# Fitting an antibody to the strands of a WYL domain

How does an antibody grip a surface where greasy side chains, charged groups and exposed backbone lie side by side? Burying the first is rewarding, while burying the others costs them their water and calls for new partners. This is the problem posed by a site made largely of strands on a WYL domain-containing protein from Geomicrobium.

Target: MIGYVLQHSLSSGKPVSIIYEAKDGILSQRRVTVRRMDENTALVWCHYKRAVRTLKIANILSAEKQKEYA

Starting antibody Fv: VH: EVKLVESGEGLVKPGGSLKLSCAASGFTFSDSVMSWVRQTPEKRLDWVAYIFPEGSTTYYADTVKGRFTISRDNARNTLYLQMSSLKSEDTAMYYCTRIPLENKPDRRYVWGTGTTVTVSS VL: DIVMTQSQKFMSTSVGDRVSVTCKASQNIGSRVAWYQQKSGQSPKVVIYSASTRESGVPDRFTGSGSGTDFTLTISNVQSEDLAEYFCHQRSGRSGTFGGGTKLEIK

This is the structural model for those sequences.
Amino acid sequence: MIGYVLQHSLSSGKPVSIIYEAKDGILSQRRVTVRRMDENTALVWCHYKRAVRTLKIANILSAEKQKEYA
Amino acid sequence: EVKLVESGEGLVKPGGSLKLSCAASGFTFSDSVMSWVRQTPEKRLDWVAYIFPEGSTTYYADTVKGRFTISRDNARNTLYLQMSSLKSEDTAMYYCTRIPLENKPDRRYVWGTGTTVTVSS
Amino acid sequence: DIVMTQSQKFMSTSVGDRVSVTCKASQNIGSRVAWYQQKSGQSPKVVIYSASTRESGVPDRFTGSGSGTDFTLTISNVQSEDLAEYFCHQRSGRSGTFGGGTKLEIK
């Protein structure tokens, strides 16, 4: 399920919302677009930071497609 | 004034079922990571399950997997725990909890007051 | 399965003393540890998270330390209101476990 949402972001170029666990156990909600991924990592554009980050997929605890504006 | 109040306490026989509820107020429930934690009569704390804001991502402790279902109704600000195939070792005080998100205004861990489940012949 | 071990079930101390509660993880968990305080008749309450960060409203006499596998909650200048049971807790990825608890008694 998480992998499906990340793959959808990769193929469509659309942003997704994730909950990510940092090394210290702190959770954050991040808006990202997946640019590349392999089995263990995702290279993402972090929309708030306006920067590319490499995230460990194991630390992505949930992923959700962004709601479209109505 | 963040508040979590559990309900649904009961005495059930082994193999029985029970559904717990947790009413949330004072925060944006639909943005939250929620969980159930239980405390046995011996005071041991066991994490039971988590559920993520969208409601479809869930994780369970191995001891309850396949028997318990965590769910949420974001429109009613309510967290649920459906328990089935209950065993005597499920006897505990069950707490509803909120796990904070760094990027939200209220960063506090919150625990409810608890509700008691007793599984006995 | 990550096991969190609190080797001491009970600790006895006096007002004004310094006491340390320890916790060992069965594998490296970085700093993904929280410490909970539970007073009689109450819900548990987080006092330390991320191994060493105090929760809002917690007195500075509570300090957390350690990383990897060995973690310590230190209470300096112990007060009578610190009578409680203390639990360590890890959450790494998609699981979480608590230590067995250490009951602090104040003479």

All structures and outcomes here are a model's predictions, plausible but unverified by experiment. Binder residues are marked HC (heavy chain) or LC (light chain), and unmarked residues belong to the target. Numbering is sequential along each chain, without an antibody scheme. Each trial edits the template, the best design so far.

## HC E54S

HC Glu54, in CDR-H2, lies against Glu64, a like charge. What does HC E54S do to affinity?

It reduces predicted affinity. Serine hydrogen-bonds with Glu64, but the antibody shifts, and CDR-H2 loses contacts with Ile19, Leu61 and Ser62. That lost packing may outweigh any relief from repulsion.

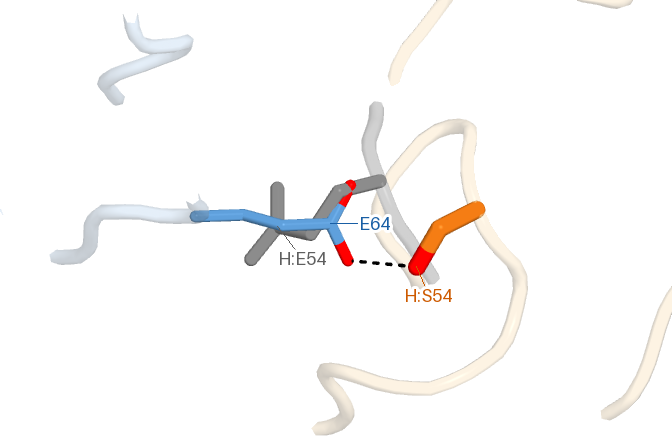
HC E54S beside Glu64, with the old binder laid onto the new pose, the old side chain gray, the new orange and the target blue. Each close-up shows one of several predicted models, with close polar atoms joined by dashes; a bond that most other predictions lack is treated as absent in the text.

## HC L101I and LC R94E

HC Leu101, in CDR-H3, covers Ile19, Leu27 and Ser28, while LC Arg94, in CDR-L3, hydrogen-bonds to the Ile60 backbone. Do HC L101I and LC R94E together do anything to binding?

Not really; the prediction is neutral. Isoleucine trades Ile19 for Gln29, and glutamate finds no lasting partner. New contacts elsewhere, with Ser62 and Ile26, may compensate. The template stays.

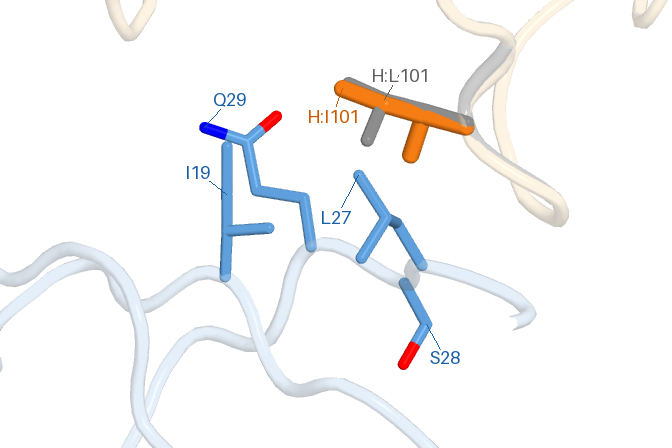
HC L101I with Ile19, Leu27, Ser28 and Gln29.

## HC S56E

HC Ser56, in CDR-H2, only grazes Met1. Is HC S56E favourable or unfavourable?

Neither; it looks neutral in the model and is not kept. Glutamate reaches Lys67 and Glu64, making a backbone hydrogen bond with the latter, but bringing two acids together plausibly cancels the gain.

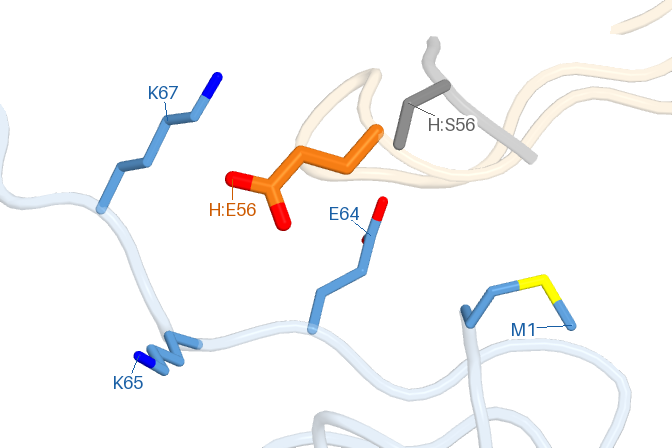
HC S56E with Met1, Glu64, Lys65 and Lys67.

## HC L101K

HC Leu101 rests on the strand residues Ile19, Leu27 and Ser28. Does the HC L101K variant bind more tightly or more loosely than the template?

More loosely, the model predicts. Lysine lies against Gln29 and Tyr48 instead, and the antibody shifts. A charged tip probably suits this hydrophobic patch less well than leucine or isoleucine does.

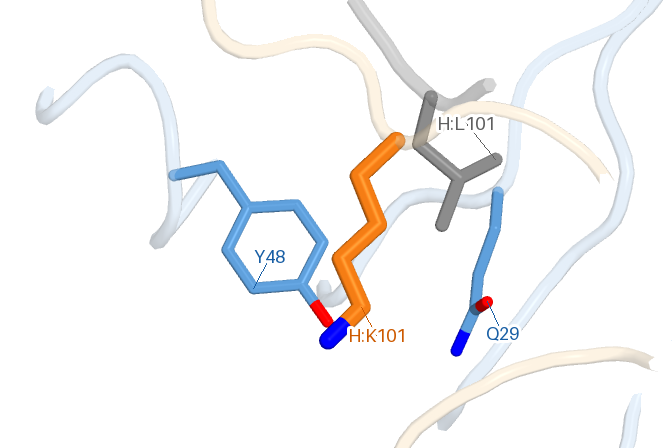
HC L101K with Gln29 and Tyr48, the old binder laid onto the new pose.

## HC P100T and LC R32H

HC Pro100, in CDR-H3, brushes Leu27. LC Arg32, in CDR-L1, hydrogen-bonds to the Ala22 backbone and lies along Lys23, Asp24 and Gly25. What do HC P100T and LC R32H do to affinity?

They lower computed affinity. Threonine makes no stable contact, histidine meets only Ile26, and LC Ser50 loses its bond to Asp24. Releasing this target turn is a likely cause, though neither edit is isolated.

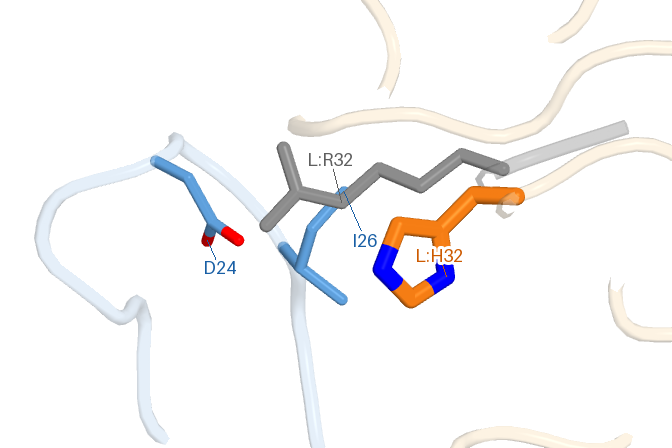
LC R32H with Asp24 and Ile26, the old binder laid onto the new pose.

## HC S56L

HC Ser56 sits at the rim, scarcely reaching Met1. Does HC S56L do anything to binding at all?

Yes, it strengthens predicted binding, and this variant becomes the template. Leucine only skims Glu64. Farther away, LC Ser31 gains a backbone-to-backbone hydrogen bond with Lys23, and LC Tyr49 meets Ile26. Leucine's own contacts do not explain the gain.

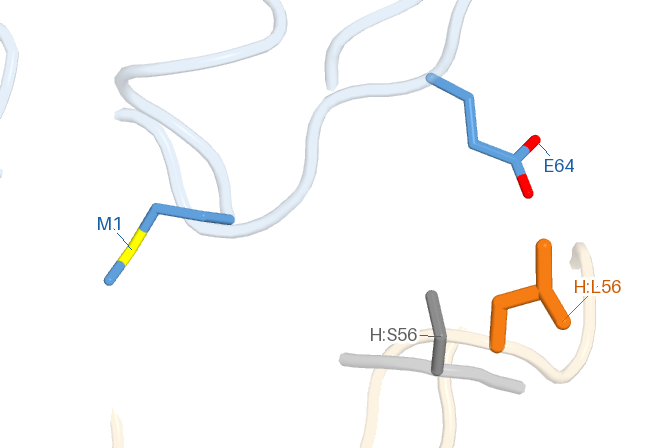
HC S56L with Met1 and Glu64.

## HC Y59H

HC Tyr59, in CDR-H2, hydrogen-bonds to the Leu61 backbone. Is HC Y59H favourable or unfavourable?

Unfavourable, as modelled. Histidine keeps the bond, but LC Arg94 loses one to the Ala58 backbone. Perhaps the shorter side chain satisfies its partner only by disturbing the neighbouring fit.

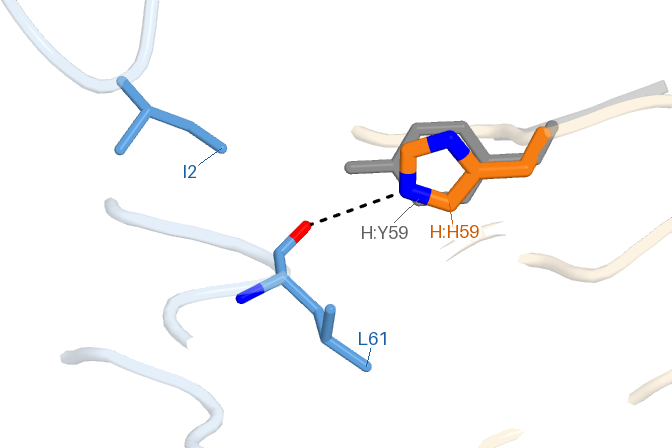
HC Y59H with Ile2 and Leu61.

## LC G93N

LC Gly93, in CDR-L3, makes a backbone hydrogen bond to Glu21. Does LC G93N give tighter or looser binding?

Looser, by prediction. Asparagine merely grazes Glu21, Ala58 and Leu61, and the bond disappears, as does the salt bridge from LC Arg91 to Glu21. The loop may need glycine's small size or flexibility.

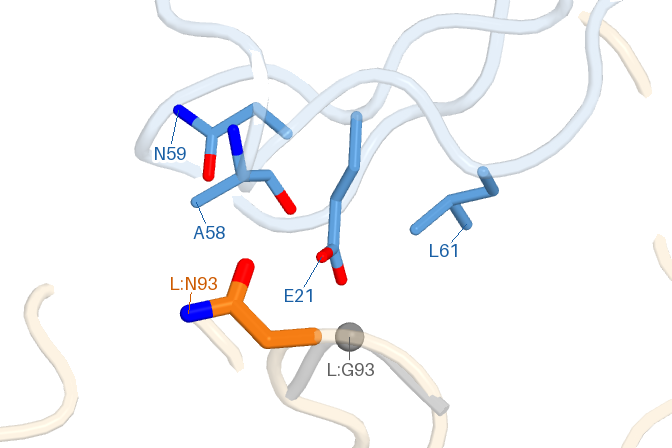
LC G93N with Glu21, Ala58, Asn59 and Leu61.

## HC N103D

HC Asn103, in CDR-H3, rests on Gln29 and hydrogen-bonds to its backbone. What does HC N103D do to affinity?

It reduces expected affinity. Aspartate retains both contacts and adds Ser28, yet CDR-L1 loses bonds to Ala22 and Lys23. The local contacts offer no explanation, though partly burying a charge may be costly.

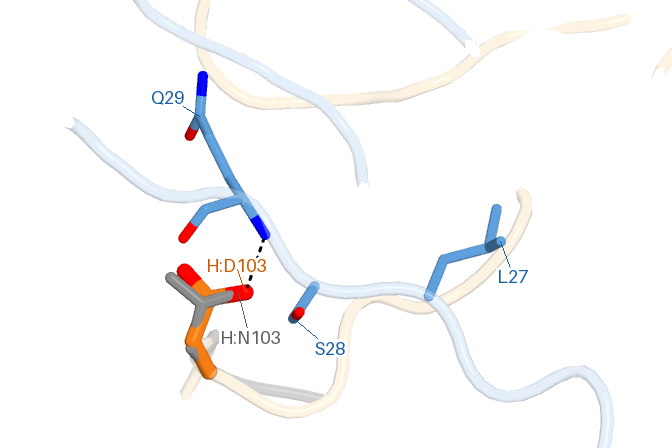
HC N103D with Leu27, Ser28 and Gln29.

## LC R91L

LC Arg91, in CDR-L3, forms a salt bridge with Glu21, hydrogen-bonds to the Gly25 backbone and leans on Leu27. Does LC R91L affect binding?

Yes, it greatly weakens predicted binding. Leucine holds no target residue, and LC Ser31 lets go of Lys23 and Asp24. Arginine's reach, charge and hydrogen-bond donors probably all matter here.

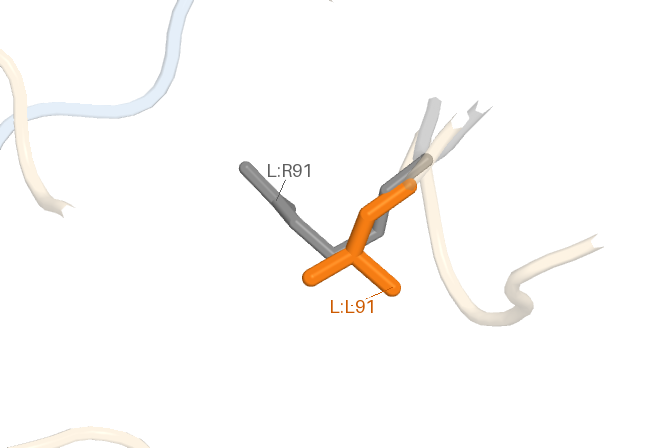
LC R91L, the old binder laid onto the new pose, with no target residue near enough to draw.

## HC P53I and HC L56F

In CDR-H2, HC Pro53 sits against Ile19 and HC Leu56 skims Glu64. Are HC P53I and HC L56F together favourable or unfavourable?

Strongly unfavourable in the model. Both positions keep their contacts, and only HC Val33 parts from Leu27, which hardly explains so large a drop. Losing proline's rigidity or adding aromatic bulk could be responsible.

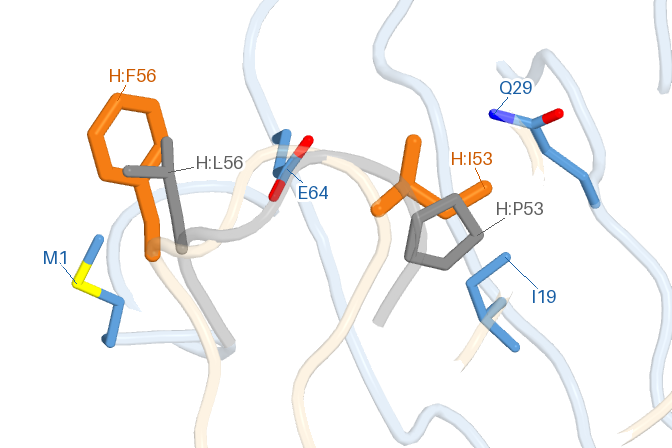
HC P53I and HC L56F with Met1, Ile19, Gln29 and Glu64.

## HC K104P

HC Lys104, in CDR-H3, hydrogen-bonds to Gln29. Does the HC K104P variant hold the target more tightly or more loosely?

More loosely, as computed. Proline cannot donate that bond and has no steady partner, and HC Asn103 also loses its packing against Gln29. A constrained backbone may add to the cost.

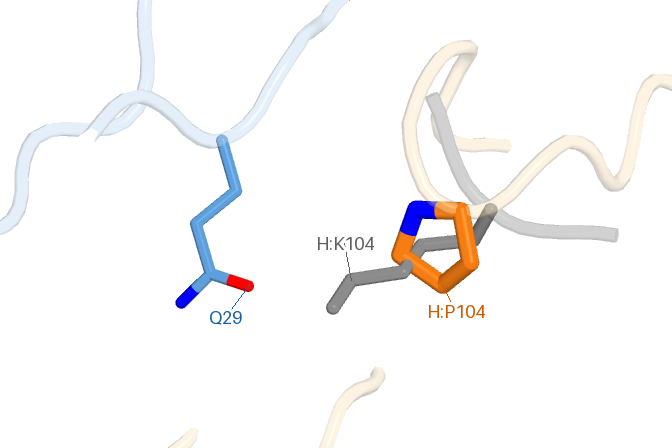
HC K104P beside Gln29.

## HC P100L and LC S50N

HC Pro100 lightly touches Leu27, while LC Ser50, in CDR-L2, nestles against Asp24 and hydrogen-bonds to its backbone. What do HC P100L and LC S50N do to affinity?

They sharply reduce predicted affinity. Leucine still only brushes Leu27, and asparagine leaves Asp24 for Ile26. The target turn may prefer a small neighbour, but replacing proline could also unsettle CDR-H3.

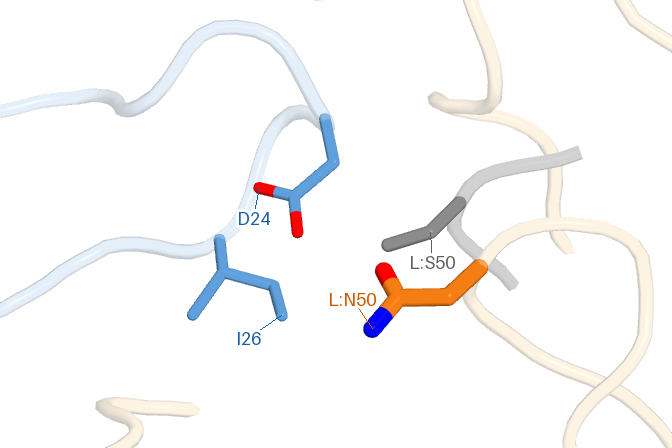
LC S50N with Asp24 and Ile26.

## HC Y59F and HC Y109H

HC Tyr59 bonds to the Leu61 backbone, and HC Tyr109, in CDR-H3, grazes Ile26. Do HC Y59F and HC Y109H change binding at all?

Yes, they weaken it in the model. Phenylalanine lies against Leu61 without the bond, histidine makes no lasting contact, and LC Arg94 again loses Ala58. Alongside HC Y59H, this suggests that tyrosine's length and hydroxyl both help, although the second edit may contribute.

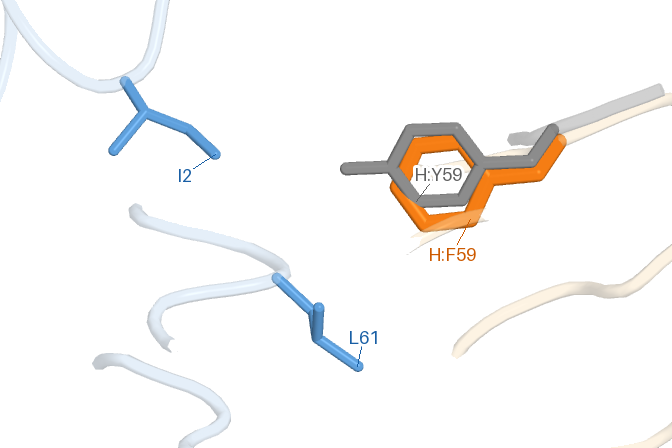
HC Y59F with Ile2 and Leu61.

## HC T57S and HC P100Q

HC Thr57, in CDR-H2, rests on Ser62, and HC Pro100 just reaches Leu27. Are HC T57S and HC P100Q favourable or unfavourable?

Very unfavourable, by prediction. Both contacts survive, but HC Asn103 loses its packing on Gln29 and LC Ser31 its bond with Lys23. That Gln29 packing goes whenever HC Pro100 is replaced, hinting that proline shapes the loop, though a second edit is present each time.

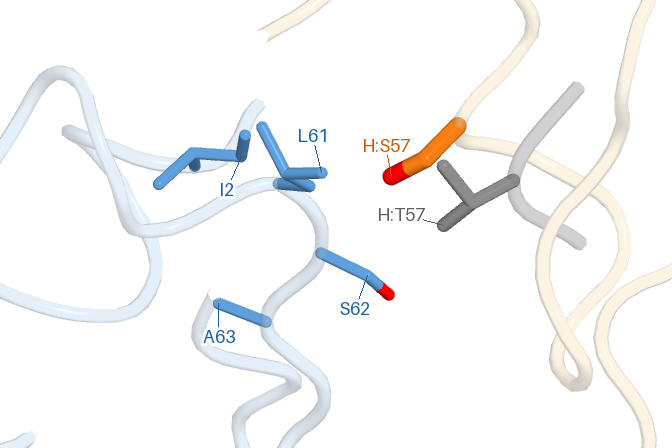
HC T57S with Ile2, Leu61, Ser62 and Ala63.

## LC S31D and LC S50Y

LC Ser31 and LC Ser50 both touch Asp24, and they bond to the backbones of Lys23 and Asp24 respectively. Do LC S31D and LC S50Y make binding tighter or looser?

Far looser, the model predicts. It cannot place this variant reliably, so the new contacts are unknown. Aspartate might repel Asp24, and tyrosine might crowd the turn.

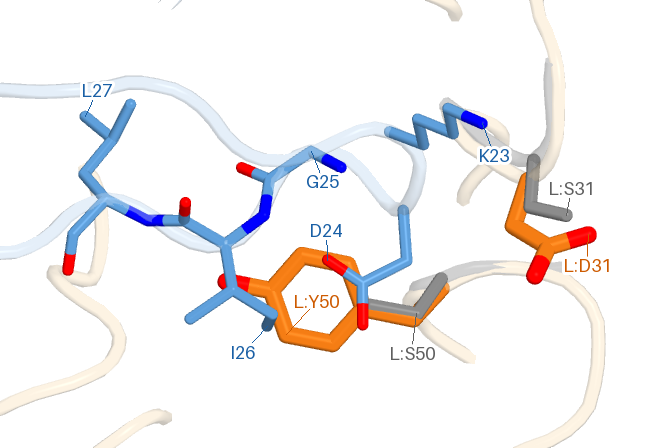
LC S31D and LC S50Y laid onto the earlier pose, beside Lys23 through Leu27.

## LC R32W and LC S92N

In this template, LC Arg32 lines the turn, forms a salt bridge with Glu21 and hydrogen-bonds to Asn59 and the Ala22 backbone. LC Ser92, in CDR-L3, grazes Glu21. What do LC R32W and LC S92N do to affinity?

They greatly lower expected affinity, and no trustworthy arrangement of the complex emerges. Tryptophan's inability to reproduce arginine's polar network is a plausible cause, but the edits cannot be separated.

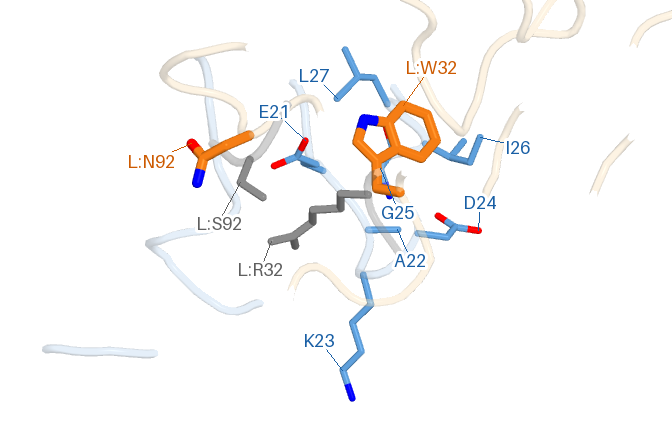
LC R32W and LC S92N laid onto the earlier pose, beside Glu21 through Leu27.

## HC E102Y and LC G30E

HC Glu102, in CDR-H3, lies on Ile26 and pairs backbone to backbone with Leu27. LC Gly30, in CDR-L1, hardly reaches Lys23. Do HC E102Y and LC G30E do anything to binding?

Yes, they strengthen predicted binding, and both enter the template. Tyrosine keeps the Ile26 contact and the backbone bond, while the new glutamate settles against Lys23. A ring probably suits isoleucine better than an acid does, and glutamate complements lysine's charge, but neither edit can be credited alone.

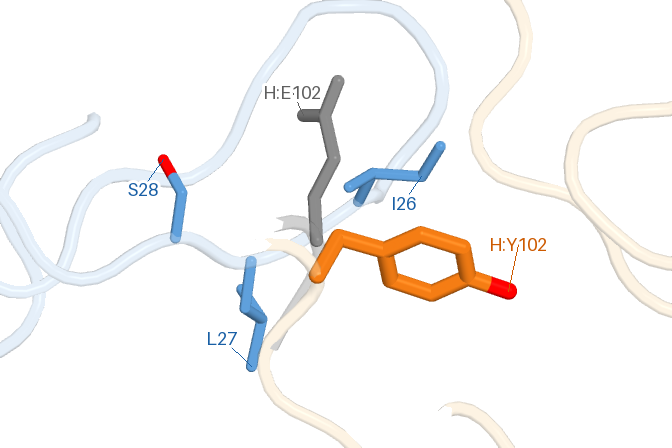
HC E102Y with Ile26, Leu27 and Ser28.

## The design with HC S56L, HC E102Y and LC G30E

The best design carries these three edits. It is predicted to bind far better than the start, with moderate confidence in the modelled interface.

Final design: VH: EVKLVESGEGLVKPGGSLKLSCAASGFTFSDSVMSWVRQTPEKRLDWVAYIFPEGLTTYYADTVKGRFTISRDNARNTLYLQMSSLKSEDTAMYYCTRIPLYNKPDRRYVWGTGTTVTVSS VL: DIVMTQSQKFMSTSVGDRVSVTCKASQNIESRVAWYQQKSGQSPKVVIYSASTRESGVPDRFTGSGSGTDFTLTISNVQSEDLAEYFCHQRSGRSGTFGGGTKLEIK

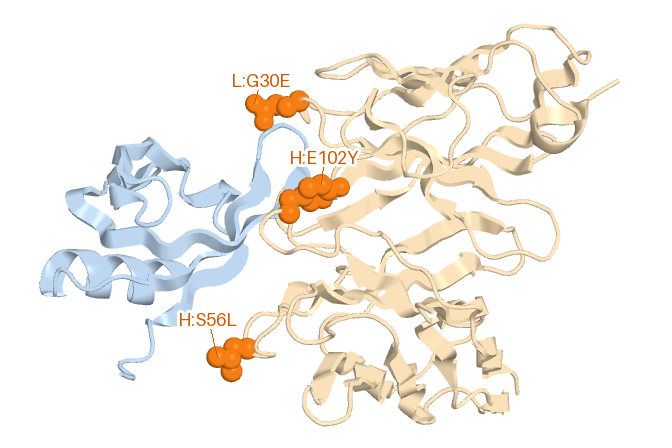
The final complex, with the target pale blue, the binder pale orange and the side chains from HC S56L, HC E102Y and LC G30E as orange spheres.

## What this target wants

Around Glu21 and the turn that follows, the predictions favour polar partners: arginines at LC 32 and LC 91 for salt bridges and bonds to the backbone, small serines at LC 31 and LC 50, and glycine at LC 93. Over Ile19, Leu27 and Leu61 they favour hydrophobic cover from HC Phe52, HC Pro53 and HC Leu101. Hydrogen bonds flank that patch, from HC Tyr59 to Leu61 and from HC Asn103 and HC Lys104 to Gln29.

The predicted gains leave this core intact: leucine at HC 56, and tyrosine at HC 102 together with glutamate at LC 30. The predictions argue against charge at HC 101 or HC 103, against replacing either central arginine, and against shortening HC Glu54 to serine despite its like-charged neighbour. More tentatively, since the evidence comes from paired edits, they discourage bulk or negative charge beside Asp24 and the loss of the prolines at HC 53 and HC 100.